Antibody mutations at a helical surface of tubulin-specific chaperone A

The surface covered by this antibody Fv ran across two helices and their adjoining loops, mixing hydrophobic side chains with charged ones. It belonged to tubulin-specific chaperone A from Dimargaritaceae. All structures and outcomes here were computed predictions, and real binding may differ.

Target: MSLRDLTIKTNTLKRVLNDEQYYLKEAASQRTHIDKLRADGADEYVIRKQVEVLDETLNMLPDSKKRIAKAVEDLKTLMDTHPTTFKGSQELKKAQDVLGSINYDA

Starting antibody: VH: QVQLQESGPGLVKPSETLSLTCTVSGYSISSKNSWGWIRQPPGKGLEWIGSIDNRGITSYNPSLKTRVTISVDTSKNQFSLKLSSVTAADTAVYYCARVRGYYSKRSQRFSYYIDIWGQGTMVTVSS VL: QSALTQPPSASGSPGQSVTISCTGTSSDVGGYNAVSWYQQHPGKAPKLMIYEDSKRPSGVPDRFSGSKSGNTASLTVSGLQAEDEADYYCSSYTIRGNLVFGGGTKLTVL

The predicted pose of the binder on its target:
Amino acid sequence: MSLRDLTIKTNTLKRVLNDEQYYLKEAASQRTHIDKLRADGADEYVIRKQVEVLDETLNMLPDSKKRIAKAVEDLKTLMDTHPTTFKGSQELKKAQDVLGSINYDA
Amino acid sequence: QVQLQESGPGLVKPSETLSLTCTVSGYSISSKNSWGWIRQPPGKGLEWIGSIDNRGITSYNPSLKTRVTISVDTSKNQFSLKLSSVTAADTAVYYCARVRGYYSKRSQRFSYYIDIWGQGTMVTVSS
Amino acid sequence: QSALTQPPSASGSPGQSVTISCTGTSSDVGGYNAVSWYQQHPGKAPKLMIYEDSKRPSGVPDRFSGSKSGNTASLTVSGLQAEDEADYYCSSYTIRGNLVFGGGTKLTVL
């Protein structure tokens, strides 16, 4: 196993974390738009189509959380099976920084 | 205050399925943590059975994995254990637990621990 | 069977200090996984005493301390009191989200 494998798994975790943030921001924007359409008295068909778009976005969140959990487990497994291999490397520091950025339930 | 309470039959016949429920009060079972089961045969040490997280992902002790199912019922704020094909070796006190897991910036280590234990329930496997 | 090795027993007189060891490997205790410690009185559920190697939860006296060196974690009980007589278990995370426990140490207060 190489420093490249550590970098790949770290970048995978970063990507799935960014994807979750994208879906959260998109869902919030879509809710605001729907609320405005209702306040303005927009046609029911238009509102229902926007609700369908919101539902598609919200349906990505359970899968996104599973991908984050898998990426964390994959990174942790690599670190546990190579406990001294990466010591002192910038790649390990980056991995630990990304892991430390995840907000766990304290 | 958060409390965990095990419930289920105290006597199970060999070859049958041991089924236990843990009722969680004072805390939402949907929160970001795991819910675990541990057992302790009389006079012996603690043995991890497995856990389920708030996303439904399970992790089972490899020695028990083929016989274990852990599930959550969010509407009742409960999680459960089913252990199939029991023998006398499965006689133990069974505990449910709240499990915390995180990566610590301070120590640069993964930390997993049980911060709340249930009271425990004795299950005897006997004819 | 446990991957973490604890002595089966330990003893001390009131007021003394006792240290209980928990030995693992470079892949767990000596690696990227923190250790926790549990106290169990007879007939009772275990209680968390130490997490993240050395942190005490609220309500645990500061005479209980945890440390780690190499592949060995240690629980030290200072100012030993009669109520400290109990079984003590260490635990660490394993691969795939599972915990493992040490075999337990029976602490006797003489």
């Amino acid at each position: 196993m190489s420093l490249r494998d550590l970098t790949i798994k770290t970048n995978t975790l970063k990507r799935v974390l960014n994807d979750e943030q994208y879906y959260l921001k998109e869902a919030a924007s879509q809710r605001t738009h729907i609320d405005k359409l209702r306040a303005d008295g927009a046609d029911e068909y238009v509102i229902r189509k926007q609700v369908e778009v919101l539902d598609e976005t919200l349906n990505m969140l359970p899968d996104s959380k599973k991908r984050i959990a898998k990426a964390v487990e994959d990174l942790k497994t690599l670190m546990d099976t190579h406990p001294t291999t990466f010591k002192g490397s910038q790649e390990l520091k980056k991995a630990q920084d990304v892991l430390g950025s995840i907000n766990y339930d304290a | 205050q958060v409390q965990l309470q095990e419930s289920g039959p105290g006597l199970v016949k060999p070859s049958e399925t041991l089924s236990l429920t843990c009722t969680v009060s004072g805390y939402s079972i949907s929160s970001k943590n795991s819910w675990g089961w541990i057992r302790q045969p009389p006079g012996k040490g603690l043995e991890w059975i497995g856990s389920i997280d708030n996303r439904g992902i399970t992790s089972y002790n490899p020695s028990l994995k083929t016989r274990v199912t852990i599930s959550v019922d969010t509407s009742k704020n409960q999680f459960s254990l089913k252990l199939s094909s029991v023998t006398a070796a499965d006689t133990a006190v069974y505990y449910c637990a709240r499990v915390r897991g995180y990566y610590s910036k301070r120590s640069q280590r993964f930390s997993y621990y049980i911060d709340i234990w249930g009271q425990g329930t004795m299950v005897t496997v006997s004819s | 069977q446990s991957a973490l090795t604890q002595p089966p027993s330990a003893s001390g007189s009131p007021g003394q200090s006792v240290t209980i060891s928990c030995t693992g490997t470079s892949s767990d205790v000596g690696g990227y996984n923190a250790v926790s410690w549990y106290q169990q009185h007879p007939g009772k559920a275990p209680k968390l005493m130490i997490y993240e190697d050395s942190k005490r939860p609220s309500g645990v006296p500061d005479r209980f301390s945890g440390s780690k060196s190499g592949n060995t974690a240690s629980l030290t009980v200072s100012g030993l009191q009669a109520e400290d007589e109990a079984d003590y278990y260490c635990s660490s995370y394993t691969i795939r989200g599972n915990l493992v426990f040490g075999g337990g140490t029976k602490l006797t207060v003489l």

H: and L: mark the antibody's heavy and light chains, each numbered sequentially; target residues carry no prefix. Each round began from the parent, the best design so far.

Round 1. Methionine in place of H:Tyr27, with glutamine in place of L:Tyr32, was predicted to be severely damaging. In CDR-L1, L:Tyr32 had rested against Met79, Pro83 and Leu92 and hydrogen-bonded to the Pro83 backbone. The variant could not be placed reliably. Since H:Tyr27 had no steady contact, losing the light-chain ring seemed the likelier cause.

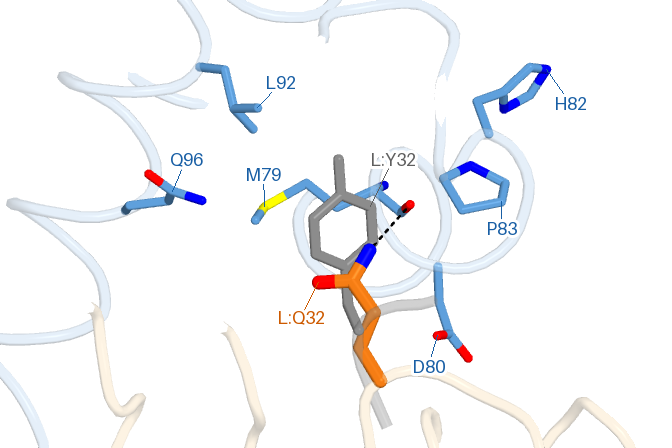
Glutamine (orange) in place of L:Tyr32 (gray), with target residues including Met79, Pro83 and Leu92 in blue. In every panel, a dashed line is a polar contact in that particular model; the text goes by what most predictions agree on, which may be fewer bonds.

Round 2. With valine in place of H:Arg100 and tyrosine in place of H:Gln108, computed binding went down sharply. These CDR-H3 residues had formed a salt bridge with Asp105 and touched Gln96, respectively. No dependable complex emerged, perhaps partly because valine cannot pair with a carboxylate.

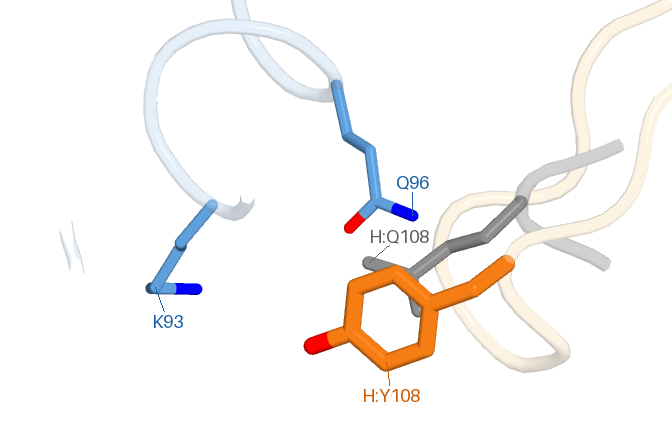
Tyrosine in place of H:Gln108, near Lys93 and Gln96.

Round 3. Leucine in place of L:Tyr32 and asparagine in place of L:Tyr93 were expected to make a much weaker binder. One ring had covered Met79 and Pro83; the other, in CDR-L3, had lain against Lys76. The binding position became uncertain, possibly because smaller side chains covered less surface.

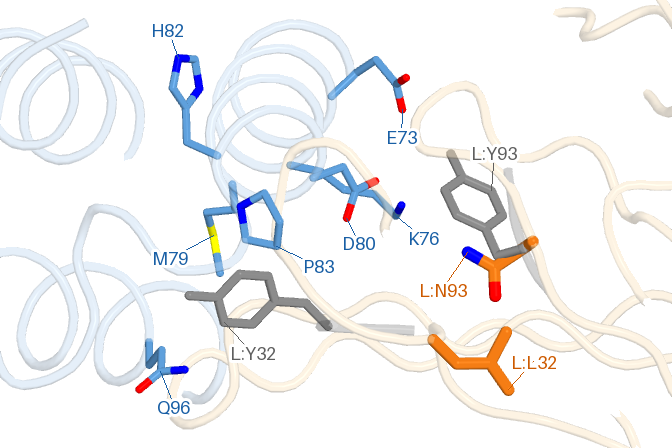
Leucine in place of L:Tyr32 and asparagine in place of L:Tyr93, overlaid on the parent's pose near Met79 and Lys76.

Round 4. Tyrosine in place of H:Arg55, with methionine in place of H:Phe110, was inferior by the score. The antibody shifted: the CDR-H2 tyrosine hydrogen-bonded to Glu20, whereas arginine had touched Lys66 and Ala69. In CDR-H3, methionine kept Leu99 and gained Gln96 but lost Lys76 and Met79. Neighbouring contacts also disappeared, and the gains apparently did not compensate.

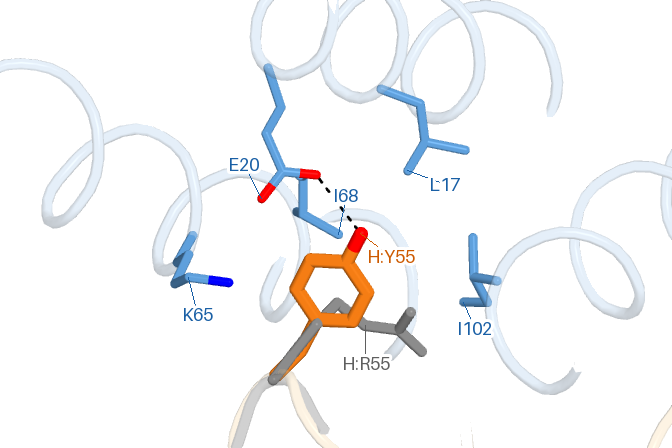
Tyrosine in place of H:Arg55, near Glu20, Lys65 and Ile68, with the parent overlaid on the new pose.

Round 5. Glutamine in place of H:Lys105 and aspartate in place of L:Asn33 were predicted to diminish binding greatly. The lysine had touched Gly100, while the asparagine had hydrogen-bonded to Lys76 and Asp80. A negative charge facing Asp80 may explain why no convincing arrangement remained.

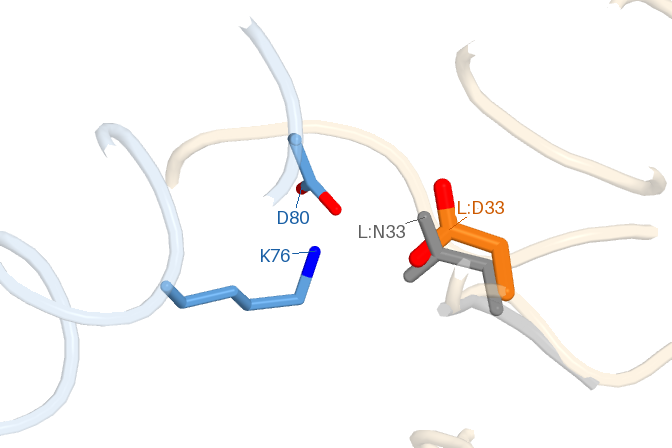
Aspartate in place of L:Asn33, overlaid on the parent's pose near Lys76 and Asp80.

Round 6. Aspartate in place of H:Tyr112, with tryptophan in place of L:Tyr32, sent computed binding far down, leaving the complex ill-defined. Tryptophan may have fitted poorly beside Pro83, and it lacks tyrosine's hydroxyl. H:Tyr112 had no consistent target contact but might have supported CDR-H3.

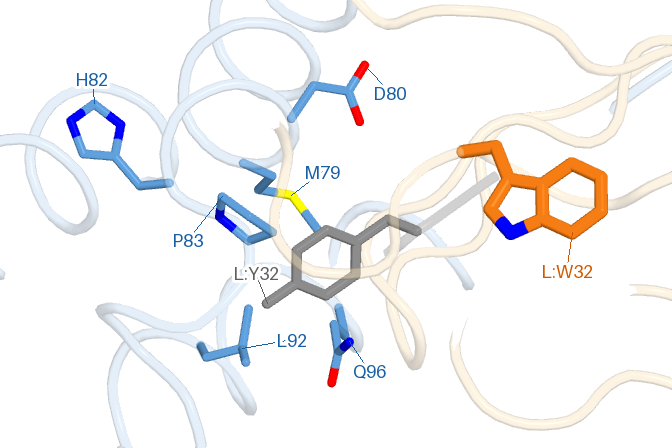
Tryptophan in place of L:Tyr32, overlaid on the parent's pose near Met79, Pro83 and Leu92.

Round 7. Glutamine in place of H:Gly101 and proline in place of L:Arg96 were predicted to be advantageous, and both entered the parent. Glutamine, like glycine, only grazed Tyr104, while proline gave up a faint contact with Glu73. Elsewhere, L:Ser26 came against Pro83. These contacts explained little; stiffer CDR-H3 and CDR-L3 loops were one possibility.

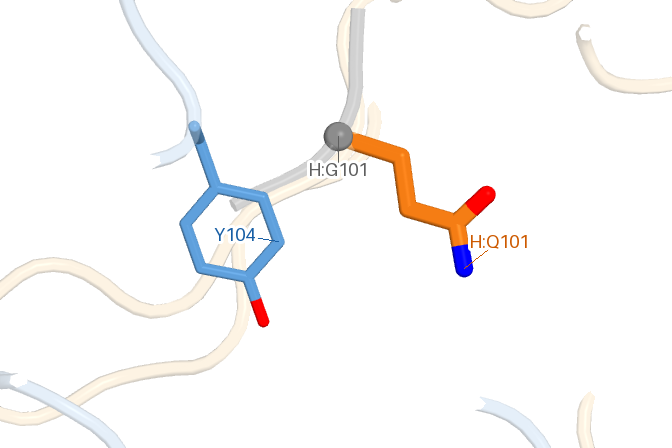
Glutamine in place of H:Gly101, near Tyr104.

Round 8. Tryptophan in place of H:Tyr102, with tyrosine in place of L:Gly31, was far inferior by the score. H:Tyr102 had leaned on Tyr104, and the CDR-L1 glycine had brushed Pro83. Both replacements added bulk, which may have prevented the antibody from finding a clear position.

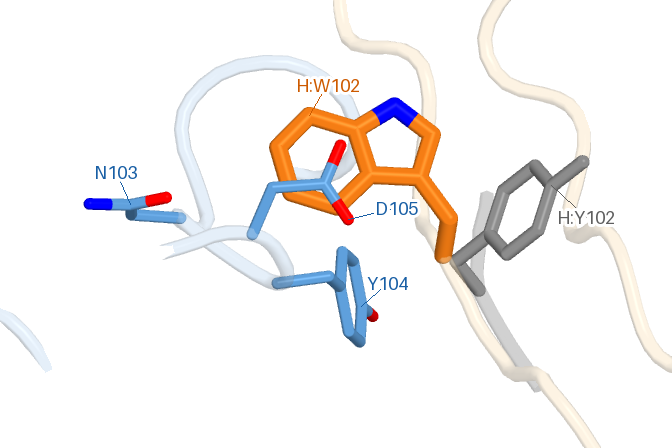
Tryptophan in place of H:Tyr102, overlaid on the parent's pose near Tyr104.

Round 9. Glycine in place of L:Ser26 and threonine in place of L:Ile95 were predicted to be very damaging. The antibody moved, glycine lost Pro83, and threonine met Asp35 rather than Asp80 and Thr81. CDR-H3 also lost contacts, suggesting that one or both original residues helped orient the whole binder.

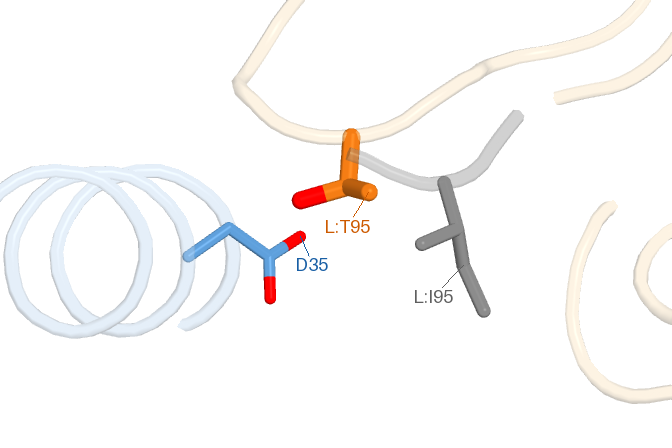
Threonine in place of L:Ile95, near Asp35, with the parent overlaid on the new pose.

Round 10. With isoleucine in place of H:Tyr103 and methionine in place of L:Tyr93, a far weaker binder was expected. H:Tyr103 had hydrogen-bonded to Gln96 while contacting Leu99 and Tyr104, and L:Tyr93 had flanked Lys76. Neither replacement offered a ring or hydroxyl, plausibly why the interface went unresolved.

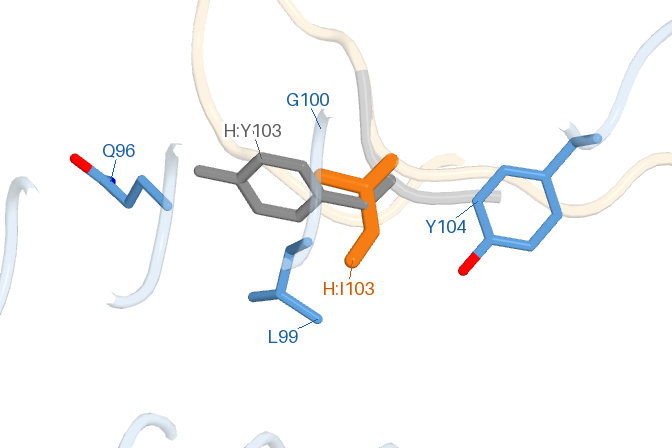
Isoleucine in place of H:Tyr103, overlaid on the parent's pose near Gln96, Leu99 and Tyr104.

Round 11. Tyrosine in place of H:Phe110 and alanine in place of L:Ser26 drove computed binding steeply down. Tyrosine retained Lys76 but lost Met79 and Leu99, suggesting that its hydroxyl suited this hydrophobic patch poorly. Alanine scarcely reached Pro83, and L:Asn33 lost its hydrogen bond to Lys76.

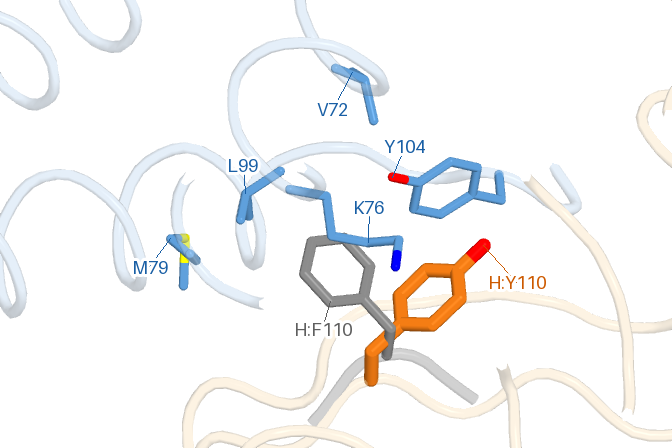
Tyrosine in place of H:Phe110, near Lys76, Met79 and Leu99.

Round 12. Tryptophan in place of H:Tyr103, with tyrosine in place of H:Phe110, was predicted to diminish binding severely. Tryptophan reached Met79 but gave up Tyr104 and the Gln96 hydrogen bond. The new tyrosine again missed Met79 and Leu99, adding to the suspicion against it, though it was never tested alone.

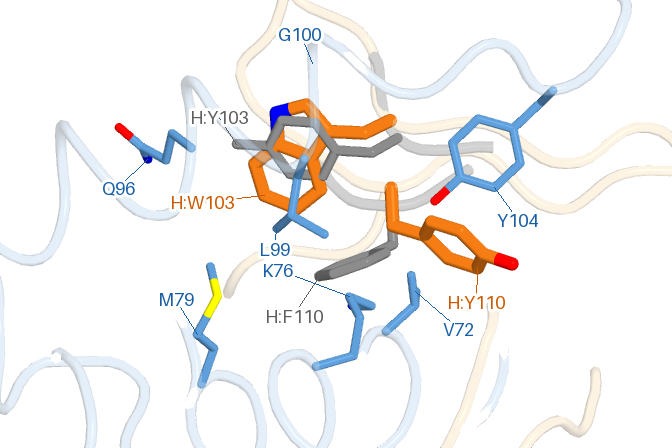
Tryptophan in place of H:Tyr103 and tyrosine in place of H:Phe110, near Met79, Gln96 and Leu99.

Round 13. Tyrosine in place of H:Lys105 and phenylalanine in place of L:Gly31 were greatly inferior by the score. The original residues had met Gly100 and skimmed Pro83, respectively. As in round 8, a ring replacing this glycine accompanied an uncertain complex, hinting at crowding or a distorted loop.

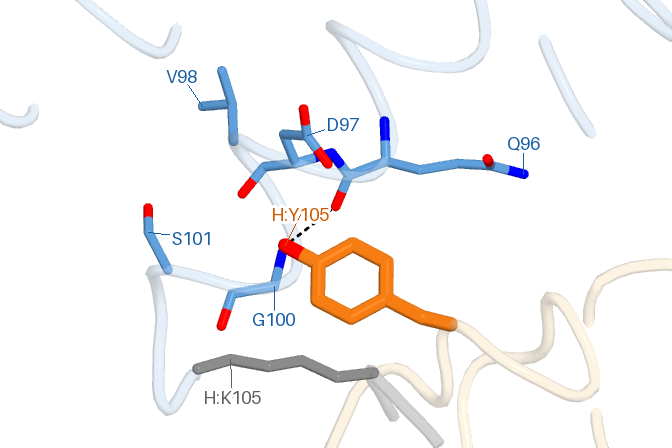
Tyrosine in place of H:Lys105, near Asp97 and Gly100.

Round 14. Methionine in place of H:Tyr103 and threonine in place of H:Gln108 were predicted to be highly damaging. Both original residues had hydrogen-bonded to Gln96. Methionine lacks a hydroxyl and threonine has less reach, which may explain the absence of a trustworthy binding mode.

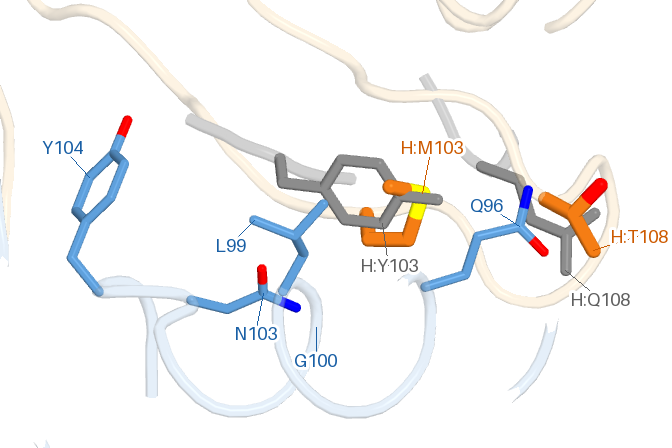
Methionine in place of H:Tyr103 and threonine in place of H:Gln108, near Gln96 and Leu99.

Round 15. Phenylalanine in place of H:Gln101 and lysine in place of L:Ser27 were predicted to boost binding, and both were kept. Where glutamine had grazed Tyr104, phenylalanine settled against Val72 and Lys76. In CDR-L1, lysine made firmer contact with Pro83 than serine had. Either could have helped by burying more nonpolar surface.

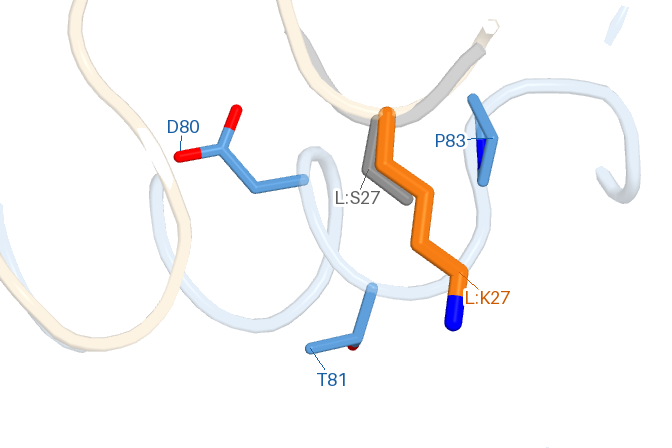
Lysine in place of L:Ser27, near Asp80, Thr81 and Pro83.

The best design carried H:Phe101, L:Lys27 and L:Pro96, and was expected to be a much stronger binder than the starting antibody.

Final antibody: VH: QVQLQESGPGLVKPSETLSLTCTVSGYSISSKNSWGWIRQPPGKGLEWIGSIDNRGITSYNPSLKTRVTISVDTSKNQFSLKLSSVTAADTAVYYCARVRFYYSKRSQRFSYYIDIWGQGTMVTVSS VL: QSALTQPPSASGSPGQSVTISCTGTSKDVGGYNAVSWYQQHPGKAPKLMIYEDSKRPSGVPDRFSGSKSGNTASLTVSGLQAEDEADYYCSSYTIPGNLVFGGGTKLTVL

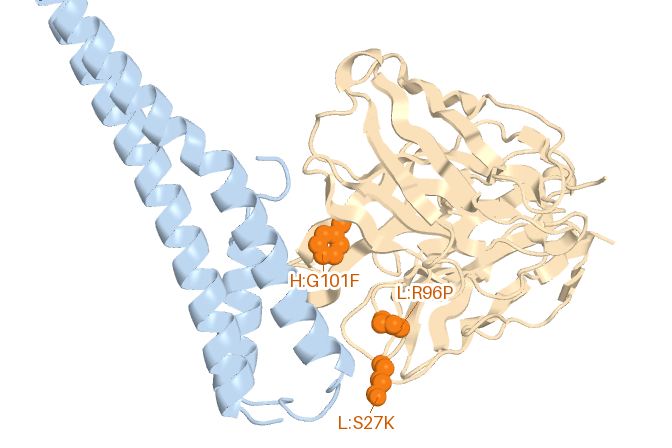
The final complex, with the target pale blue, the antibody pale orange and side chains differing from the start as orange spheres.

The predictions favored an aromatic CDR-H3: phenylalanine at H:110 against Met79 and Leu99, phenylalanine at H:101 against Val72 and Lys76, and tyrosines at H:102 and H:103 against Tyr104, the latter also bonding to Gln96. They also favored keeping the positive charge of H:Arg100 opposite Asp105. On the light chain, the preferred design had L:Tyr32 over Met79 and Pro83, neutral L:Asn33 bridging Lys76 and Asp80, aromatic L:Tyr93 beside Lys76, and hydrophobic L:Ile95 against Asp80 and Thr81.

Because mutations came in pairs, each individual preference remained an inference. With that caution, the predictions favored avoiding replacement of L:Tyr32 or H:Tyr103, a hydroxyl at H:110, a negative charge at L:33 and bulky rings at L:31.